User: The target is a RimM N-terminal domain-containing protein: MNKVVVRTLKGETIKGYTGDFSRSKPSFLLSSDDGSVRINQIIRLKDLKAVFFVKAFDGNFLYKKKLYFDEDSSYGKRVVVKFKDGEEFIGRVETMHSDSEYSGFFIFPLDTDSNTIRAFILNGSIESIRLYK
My starting design is an antibody Fv: VH: DVQLQESGPSLVKPSQTLSLTCSVTGDSVSKGKWSWIRKFPGNRLEYMGYVGYDGSTFYNPSLKSRISITRDTSKNQYYLDLNSVTTEDTATYYCANDKLEYWGQGTLVTVSA VL: DIVLTQSPATLSVTPGNSVSLSCRASQSVELSVHWYQQKSHESPRLLIKYEFILMSGIPSRFRGRGRGTRFRLSINSVETEDFGMYFCQQTQDEPWTFGGGTKLEIK

Modelled complex:
């Protein structure tokens, strides 16, 4: 089961666990617990900004994001994704796997100390993309 | 979902103003950027310009003195005005949304005496 | 203005074979290259944006690659529905410009 933070296009944040996320399926099951009742819900990819696969739900509030990284990788593209809401994500996109059937792609943060392990970004949430450097 | 449709005359005389309307459904012209593109005989595409959500505009410098792109948010429409046309302005005109993801069907405008 | 040069102008292919279409920019456009298909009597259809992002509903046999000034659109195992015109577009610098197109036609 993966810890995920789901961000919707409407600006909602939903935290929970999933074991069935797939870029080839239109939806996945999110399981969360509010302390008294386990809540299961079906999350549709088309409604999302991104799905963040995280180390911890609350993250490190005091963490300062790294903005500069050594350039050295023969794999993928190092990019800055600017979301329509103004947020930016700096990561690596693998070029051999551009096969999303639901208009999205995986990105891996360049900051290995980030709380985010990887993110699935929905194309509809993107304002622009540029090369990192 | 989002649909765009061009309307206006199919024939315009030289020196007149070409005026087209784009009607938008499924999205609001008060958000994003709204574009005009034209395709000349021979398959050459030219990006003409846009009107933005804040009323700001961008015009292709090749057309800057002749082009105006405006919008009416109450009708959810935006417009192309191209002044002083010549036969070289004969083209198929398309309206399109912010990211050119949704296009109208296009309208052929012939400029002929 | 940034000039986009597409080659070849015409590409004849037998269905089932794979092709690669070229788009070269006169200066760097980073990843701001987008690919469109236009069939006879239709409006342009966005296939790929930002060089690698496949649009919803576009078959996975379409793939973009490149960066900077050299870009390619690959179509694996061409199908009869793929014949038509293909255009690249850059949005790095205004005015946004299109390439001259490549016609993909049956052998």
């Amino acid at each position: 089961m993966n810890k995920v933070v789901v961000r919707t296009l409407k600006g909602e944040t939903i935290k929970g666990y999933t074991g069935d996320f797939s870029r080839s399926k239109p939806s996945f099951l999110l399981s969360s617990d509010d302390g008294s009742v386990r809540i299961n819900q079906i999350i549709r990819l088309k409604d999302l900004k991104a799905v963040f696969f995280v180390k911890a739900f609350d993250g490190n509030f005091l963490y300062k994001k790294k903005l500069y990284f050594d350039e050295d990788s023969s794999y993928g593209k190092r990019v800055v994704v600017k979301f329509k809401d103004g947020e930016e994500f700096i990561g690596r996109v693998e070029t051999m796997h551009s096969d999303s059937e639901y208009s999205g792609f995986f990105i891996f943060p360049l900051d290995t100390d980030s709380n985010t392990i990887r993110a699935f970004i929905l194309n509809g949430s993107i304002e622009s993309i540029r090369l990192y450097k | 979902d989002v649909q765009l449709q061009e309307s206006g005359p199919s024939l315009v005389k030289p020196s007149q103003t070409l005026s087209l309307t784009c009607s938008v459904t499924g999205d609001s012209v008060s958000k994003g950027k709204w574009s005009w593109i034209r395709k000349f005989p021979g398959n050459r595409l030219e990006y003409m310009g846009y009107v933005g959500y804040d009323g700001s505009t961008f015009y292709n410098p090749s057309l800057k003195s002749r082009i105006s792109i405006t919008r009416d948010t109450s009708k959810n429409q935006y417009y192309l005005d191209l002044n002083s046309v010549t036969t070289e302005d004969t083209a198929t005109y398309y309206c399109a949304n912010d990211k050119l993801e949704y296009w109208g069907q296009g309208t052929l405008v012939t400029v002929s005496a | 203005d940034i000039v986009l040069t597409q080659s070849p102008a015409t590409l004849s292919v037998t269905p089932g074979n794979s092709v690669s279409l070229s788009c070269r920019a006169s200066q760097s456009v980073e990843l701001s290259v987008h690919w469109y298909q236009q069939k006879s009597h239709e409006s342009p259809r966005l296939l790929i944006k930002y060089e690698f992002i496949l649009m919803s509903g576009i078959p996975s046999r379409f793939r973009g690659r490149g960066r900077g000034t050299r870009f390619r659109l690959s179509i694996n195992s061409v199908e009869t529905e793929d014949f038509g015109m293909y255009f690249c577009q850059q949005t790095q610098d205004e005015p946004w410009t299109f390439g001259g197109g490549t016609k993909l036609e049956i052998k």
How does it sit?

Expert: It leans on its light chain. In CDR-L2, Y50, F52 and I53 gather around target I129 and F105, while E51 forms a salt bridge with target K77. In CDR-L1, E30 and L31 cover target L131. Numbering is sequential along each chain. All structures and binding effects here are computed, not measured.

User: Would heavy-chain F58Y with light-chain T91S weaken binding?

Expert: No, predicted binding is equivalent. Neither position steadily touches the target, before or after. The starting design remains the template.

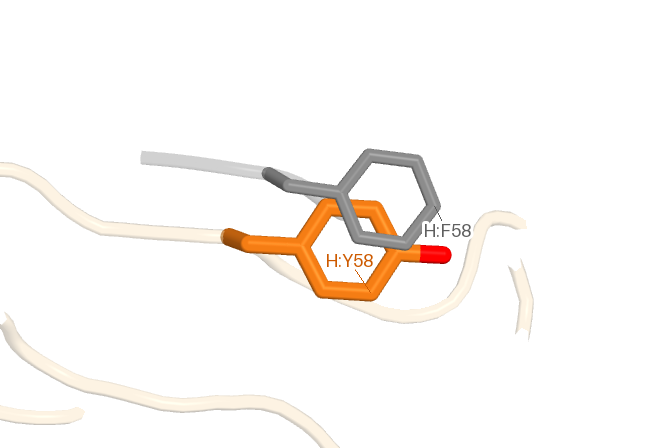
Heavy-chain F58Y, with the old side chain gray and the new orange; target residues, blue elsewhere, are too distant to appear. Here and below, any dashes link polar atoms that lie close in one sampled model; the discussion ignores those that don't recur across predictions.

User: Is light-chain E30D an upgrade or a downgrade?

Expert: A predicted upgrade, and it becomes the template. Aspartate still touches target L131, adding a hydrogen bond to its backbone and contact with target R130. The shorter acid seems to fit this strand better, although CDR-L2 loses its contacts with target N123.

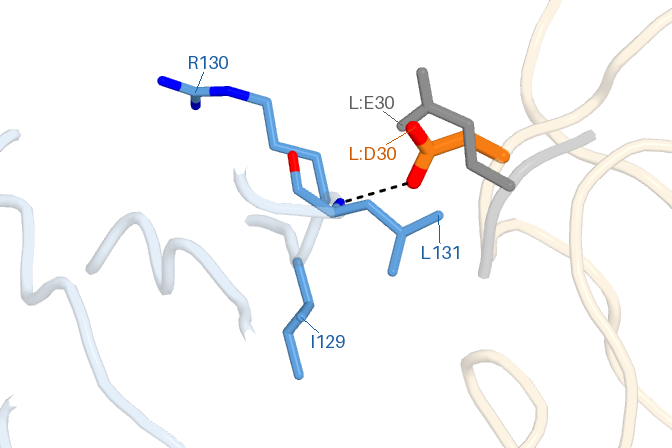
Light-chain E30D beside target I129, R130 and L131.

User: Should we expect improvement from light-chain L31V, E51Y and F52I?

Expert: No, expect a steep decline, with no reliable binding pose. Losing the salt bridge to target K77 could contribute, as could shrinking the side chains against target L131, V93 and I129.

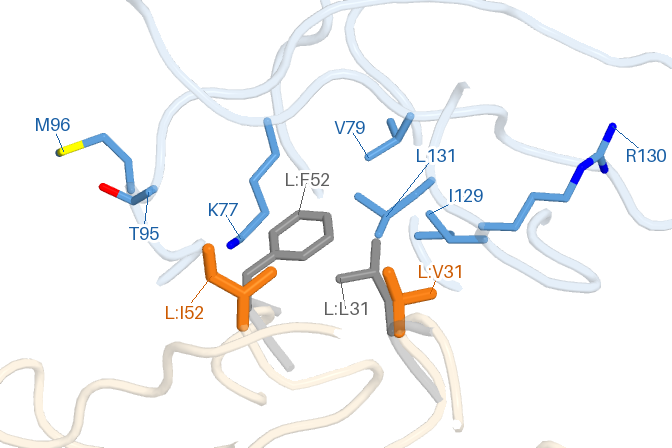
Light-chain F52I and L31V near target K77, I129 and L131.

User: Would light-chain S32T and S56D make the complex more or less stable?

Expert: Less stable, by prediction, and its geometry is uncertain. Light-chain S32 only grazes target I129, while S56 hydrogen-bonds to the backbone of target E101. Aspartate may be unwelcome beside that acidic loop.

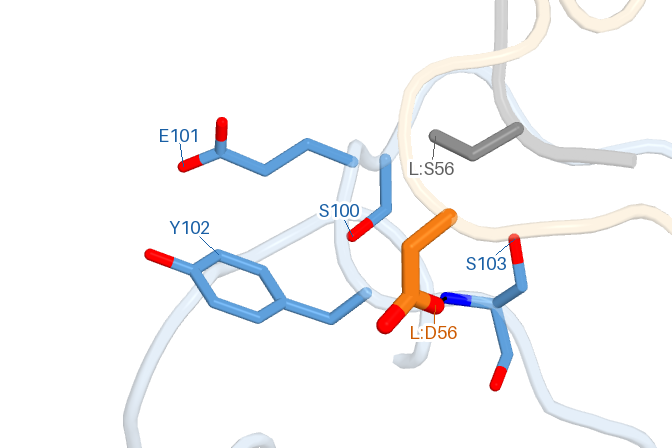
Light-chain S56D beside target S100, E101 and S103.

User: Does heavy-chain K99R with light-chain L31F and P95S give a stronger binder?

Expert: No, it is modelled as far weaker and cannot be placed reliably. In the template, heavy-chain K99 brushes target I126 and light-chain P95 has no steady contact, so disturbed packing between light-chain L31 and target L131 is a plausible cause.

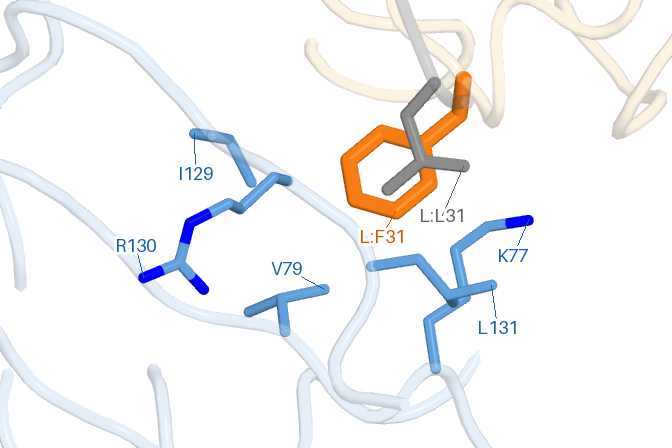
Light-chain L31F near target K77, V79 and L131.

User: How do light-chain L31F and S56Y change affinity?

Expert: They are predicted to lower it sharply, leaving no clear pose. Rings may be too bulky where leucine meets target L131 and serine meets target E101 and S103, but this round cannot separate the two.

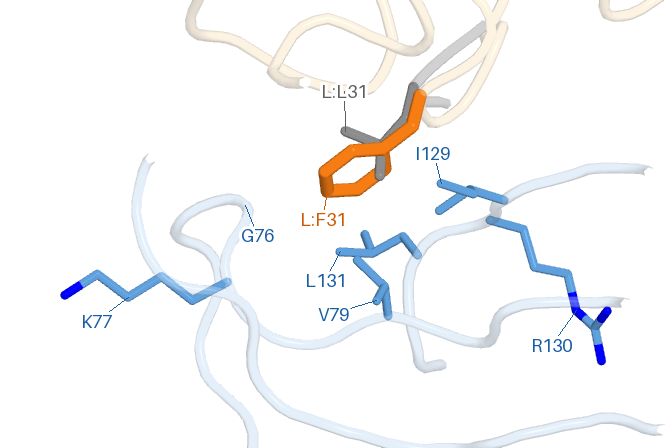
Light-chain L31F near target G76, K77 and L131.

User: Would light-chain F52V, L54V and S56N make it a weaker binder?

Expert: Yes, much weaker in the prediction, with no settled pose. The original residues touch target V93 and I129, H97, and E101 and S103, respectively. The valines may be too short to maintain that packing.

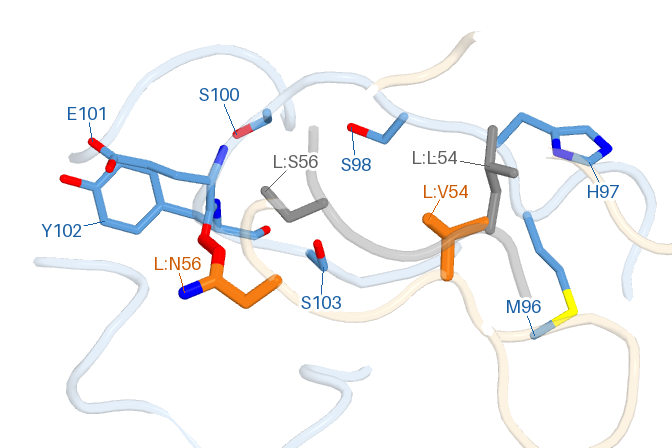
Light-chain S56N and L54V near target H97, E101 and S103.

User: Is light-chain L31N alone an upgrade or a downgrade?

Expert: A large predicted downgrade, without a dependable pose. Asparagine is close to leucine in size but polar, which suggests that the contact with target L131 needs a hydrophobic partner.

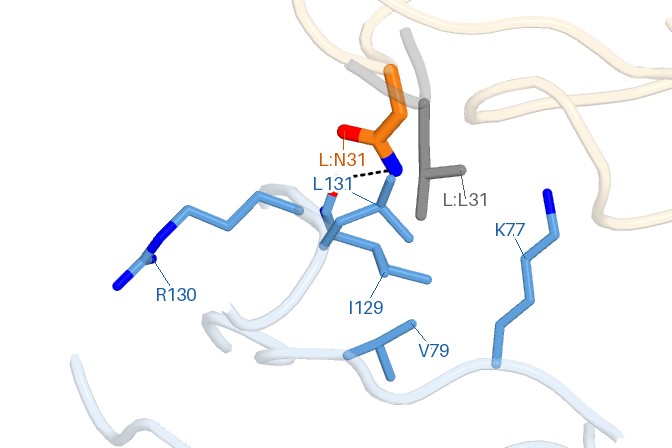
Light-chain L31N near target V79, I129 and L131.

User: If we introduce light-chain E51I and L54R, should the binder improve?

Expert: Yes, a large improvement is expected, and this becomes the template. Light-chain I51 gives up the salt bridge to target K77 and has no steady contact. Light-chain R54 trades leucine's packing against target H97 for a hydrogen bond to the backbone of target S100 and a backbone hydrogen bond with target N123.

The pose also shifts: light-chain L31 reaches target I129, and light-chain K49 bonds to the backbone of target I126. Arginine may suit the polar loop, but neither mutation can be credited alone.

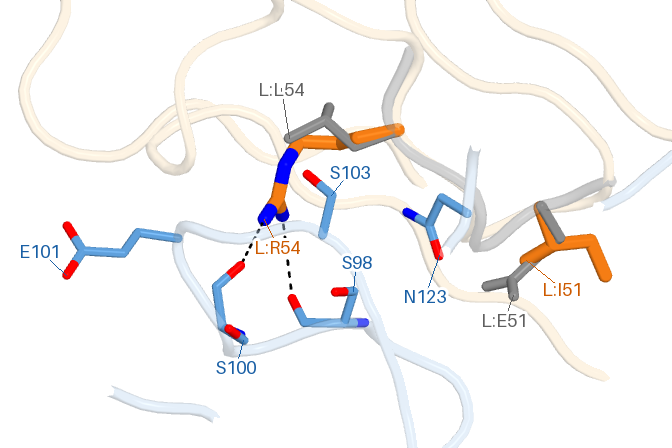
Light-chain L54R and E51I with target S100, E101 and N123.

User: With light-chain K49F and Y50L, is the complex more or less stable?

Expert: Far less stable, as computed, with no trustworthy pose. Light-chain K49 sits near the like charge of target K84, but phenylalanine cannot replace its side-chain hydrogen bonding. Leucine also removes the ring lying against target S128 and I129. Either loss could matter.

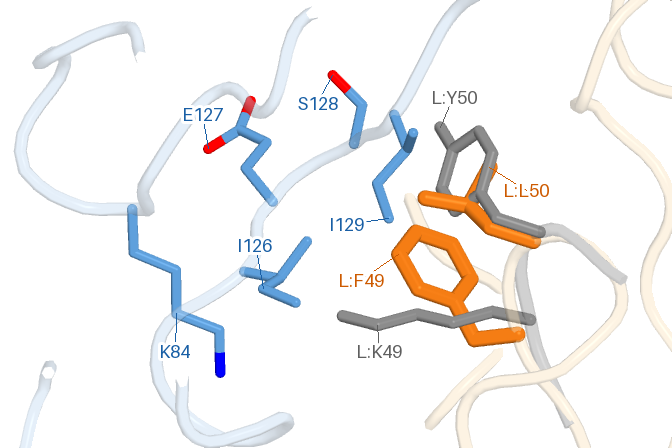
Light-chain K49F and Y50L near target K84, I126 and I129.

User: Is the variant with light-chain D30G, L31M and F52Y stronger?

Expert: No, it is predicted to be weaker. Methionine keeps leucine's contacts, but glycine loses the hydrogen bond to target L131. Tyrosine retains target M96 while losing H97, F105 and I129. Those losses probably outweigh a new salt bridge between light-chain R63 and target D99.

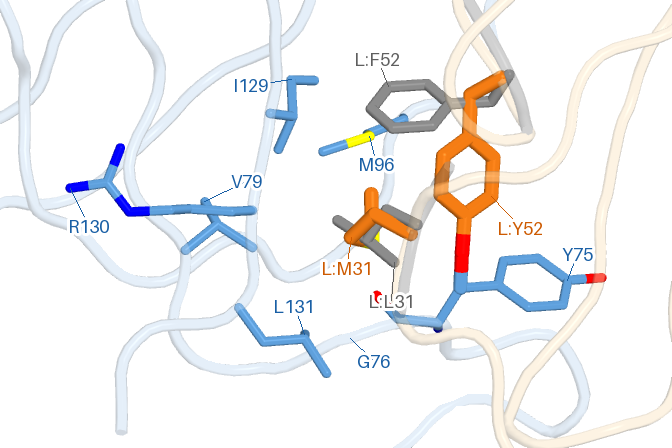
Light-chain L31M and F52Y near target M96, I129 and L131.

User: What does heavy-chain G52S with light-chain Y50F and F52W do to affinity?

Expert: It is predicted to raise it, and all three enter the template. Heavy-chain position 52 has no steady contact either way. Light-chain F50 holds target S128 and I129 without the hydroxyl, while W52 keeps target F105 and I129 and exchanges M96 and H97 for V93. The larger ring may fill this hydrophobic patch better, though its effect is not isolated.

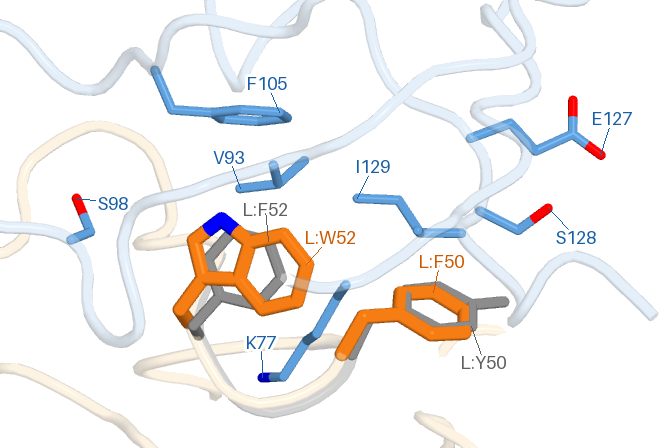
Light-chain F52W and Y50F near target V93, F105 and I129.

User: Might light-chain D30S, F50W and I51L weaken binding?

Expert: Yes, the modelled loss is large. Serine gives up aspartate's hydrogen bond to target L131 and its salt bridge, in this template, with target K133. Light-chain G66 also loses a backbone hydrogen bond to target K77. These losses may explain it, since tryptophan keeps phenylalanine's partners and light-chain position 51 stays peripheral.

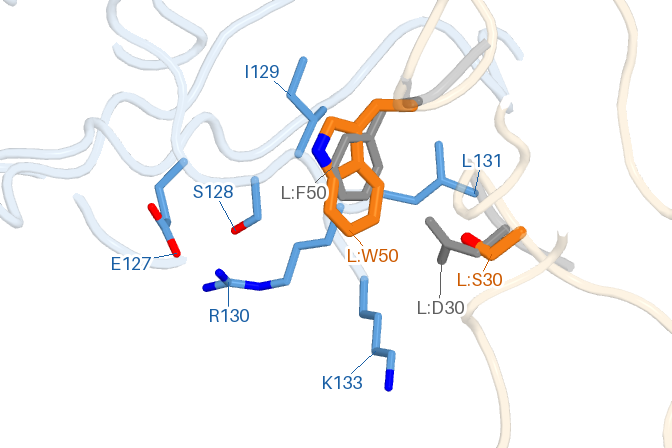
Light-chain F50W and D30S near target S128, L131 and K133.

User: Upgrade or downgrade for light-chain F50P?

Expert: A severe predicted downgrade, with no convincing pose. Proline removes the aromatic surface against target S128 and I129, and its constrained backbone may distort CDR-L2.

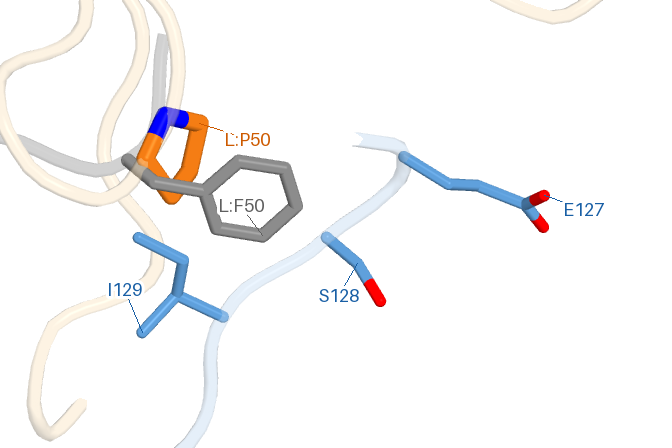
Light-chain F50P beside target E127, S128 and I129.

User: Should light-chain I53Y improve the binder?

Expert: No, expect a large decline and no well-defined pose. Isoleucine nestles among target F105, N123, I126 and I129, where tyrosine probably lacks room.

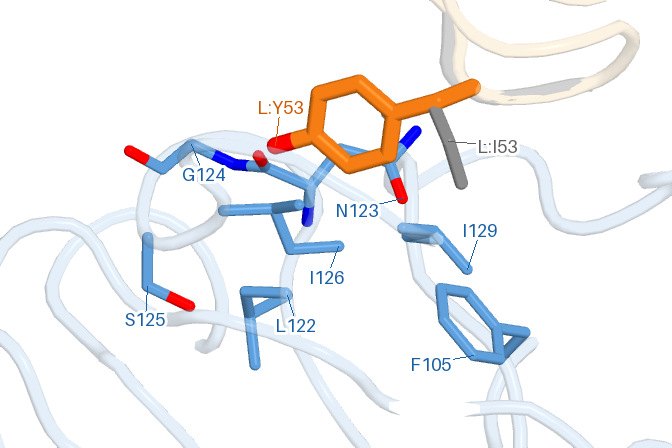
Light-chain I53Y among target F105, N123, I126 and I129.

User: Would heavy-chain K99H with light-chain L31R and W52M leave the complex more or less stable?

Expert: Much less stable, according to the prediction, which finds no reliable pose. Heavy-chain K99 only skims target E127. More likely, the harm comes from putting a charge against target I129 and L131, or from removing the ring over target V93 and F105.

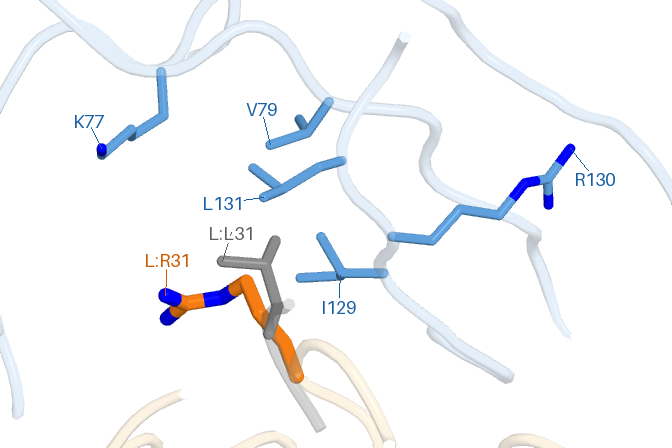
Light-chain L31R near target K77, I129, R130 and L131.

User: Which design comes out best overall?

Expert: The template carrying heavy-chain G52S and light-chain E30D, Y50F, E51I, F52W and L54R: VH: DVQLQESGPSLVKPSQTLSLTCSVTGDSVSKGKWSWIRKFPGNRLEYMGYVSYDGSTFYNPSLKSRISITRDTSKNQYYLDLNSVTTEDTATYYCANDKLEYWGQGTLVTVSA VL: DIVLTQSPATLSVTPGNSVSLSCRASQSVDLSVHWYQQKSHESPRLLIKFIWIRMSGIPSRFRGRGRGTRFRLSINSVETEDFGMYFCQQTQDEPWTFGGGTKLEIK
It is predicted to bind far better than the starting design, with a confidently modelled interface.

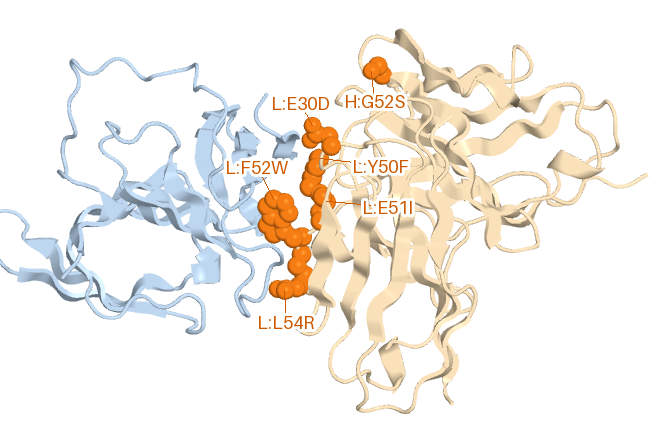
The final complex, with the target pale blue, the binder pale orange and side chains that differ from the start as orange spheres.

User: So what does this target want from a binder?

Expert: The predictions favor hydrophobic light-chain residues over the target's strand residues V93, F105, I129 and L131: leucine at 31, a phenyl ring at 50, tryptophan at 52 and isoleucine at 53. Around that core, they favor polar light-chain contacts: a short acid at 30 for target K133 and the L131 backbone, lysine at 49 for the target I126 backbone, and arginine at 54 for the target S100 backbone. The starting salt bridge to target K77 appears dispensable, and the heavy chain makes little contact.

The clearest things to avoid in the light chain are polar asparagine at 31, proline at 50 and bulky tyrosine at 53, each predicted to be very damaging alone. Combined mutations also argue, less directly, against removing the acid at 30, otherwise replacing L31, losing the ring at 52 or enlarging S56.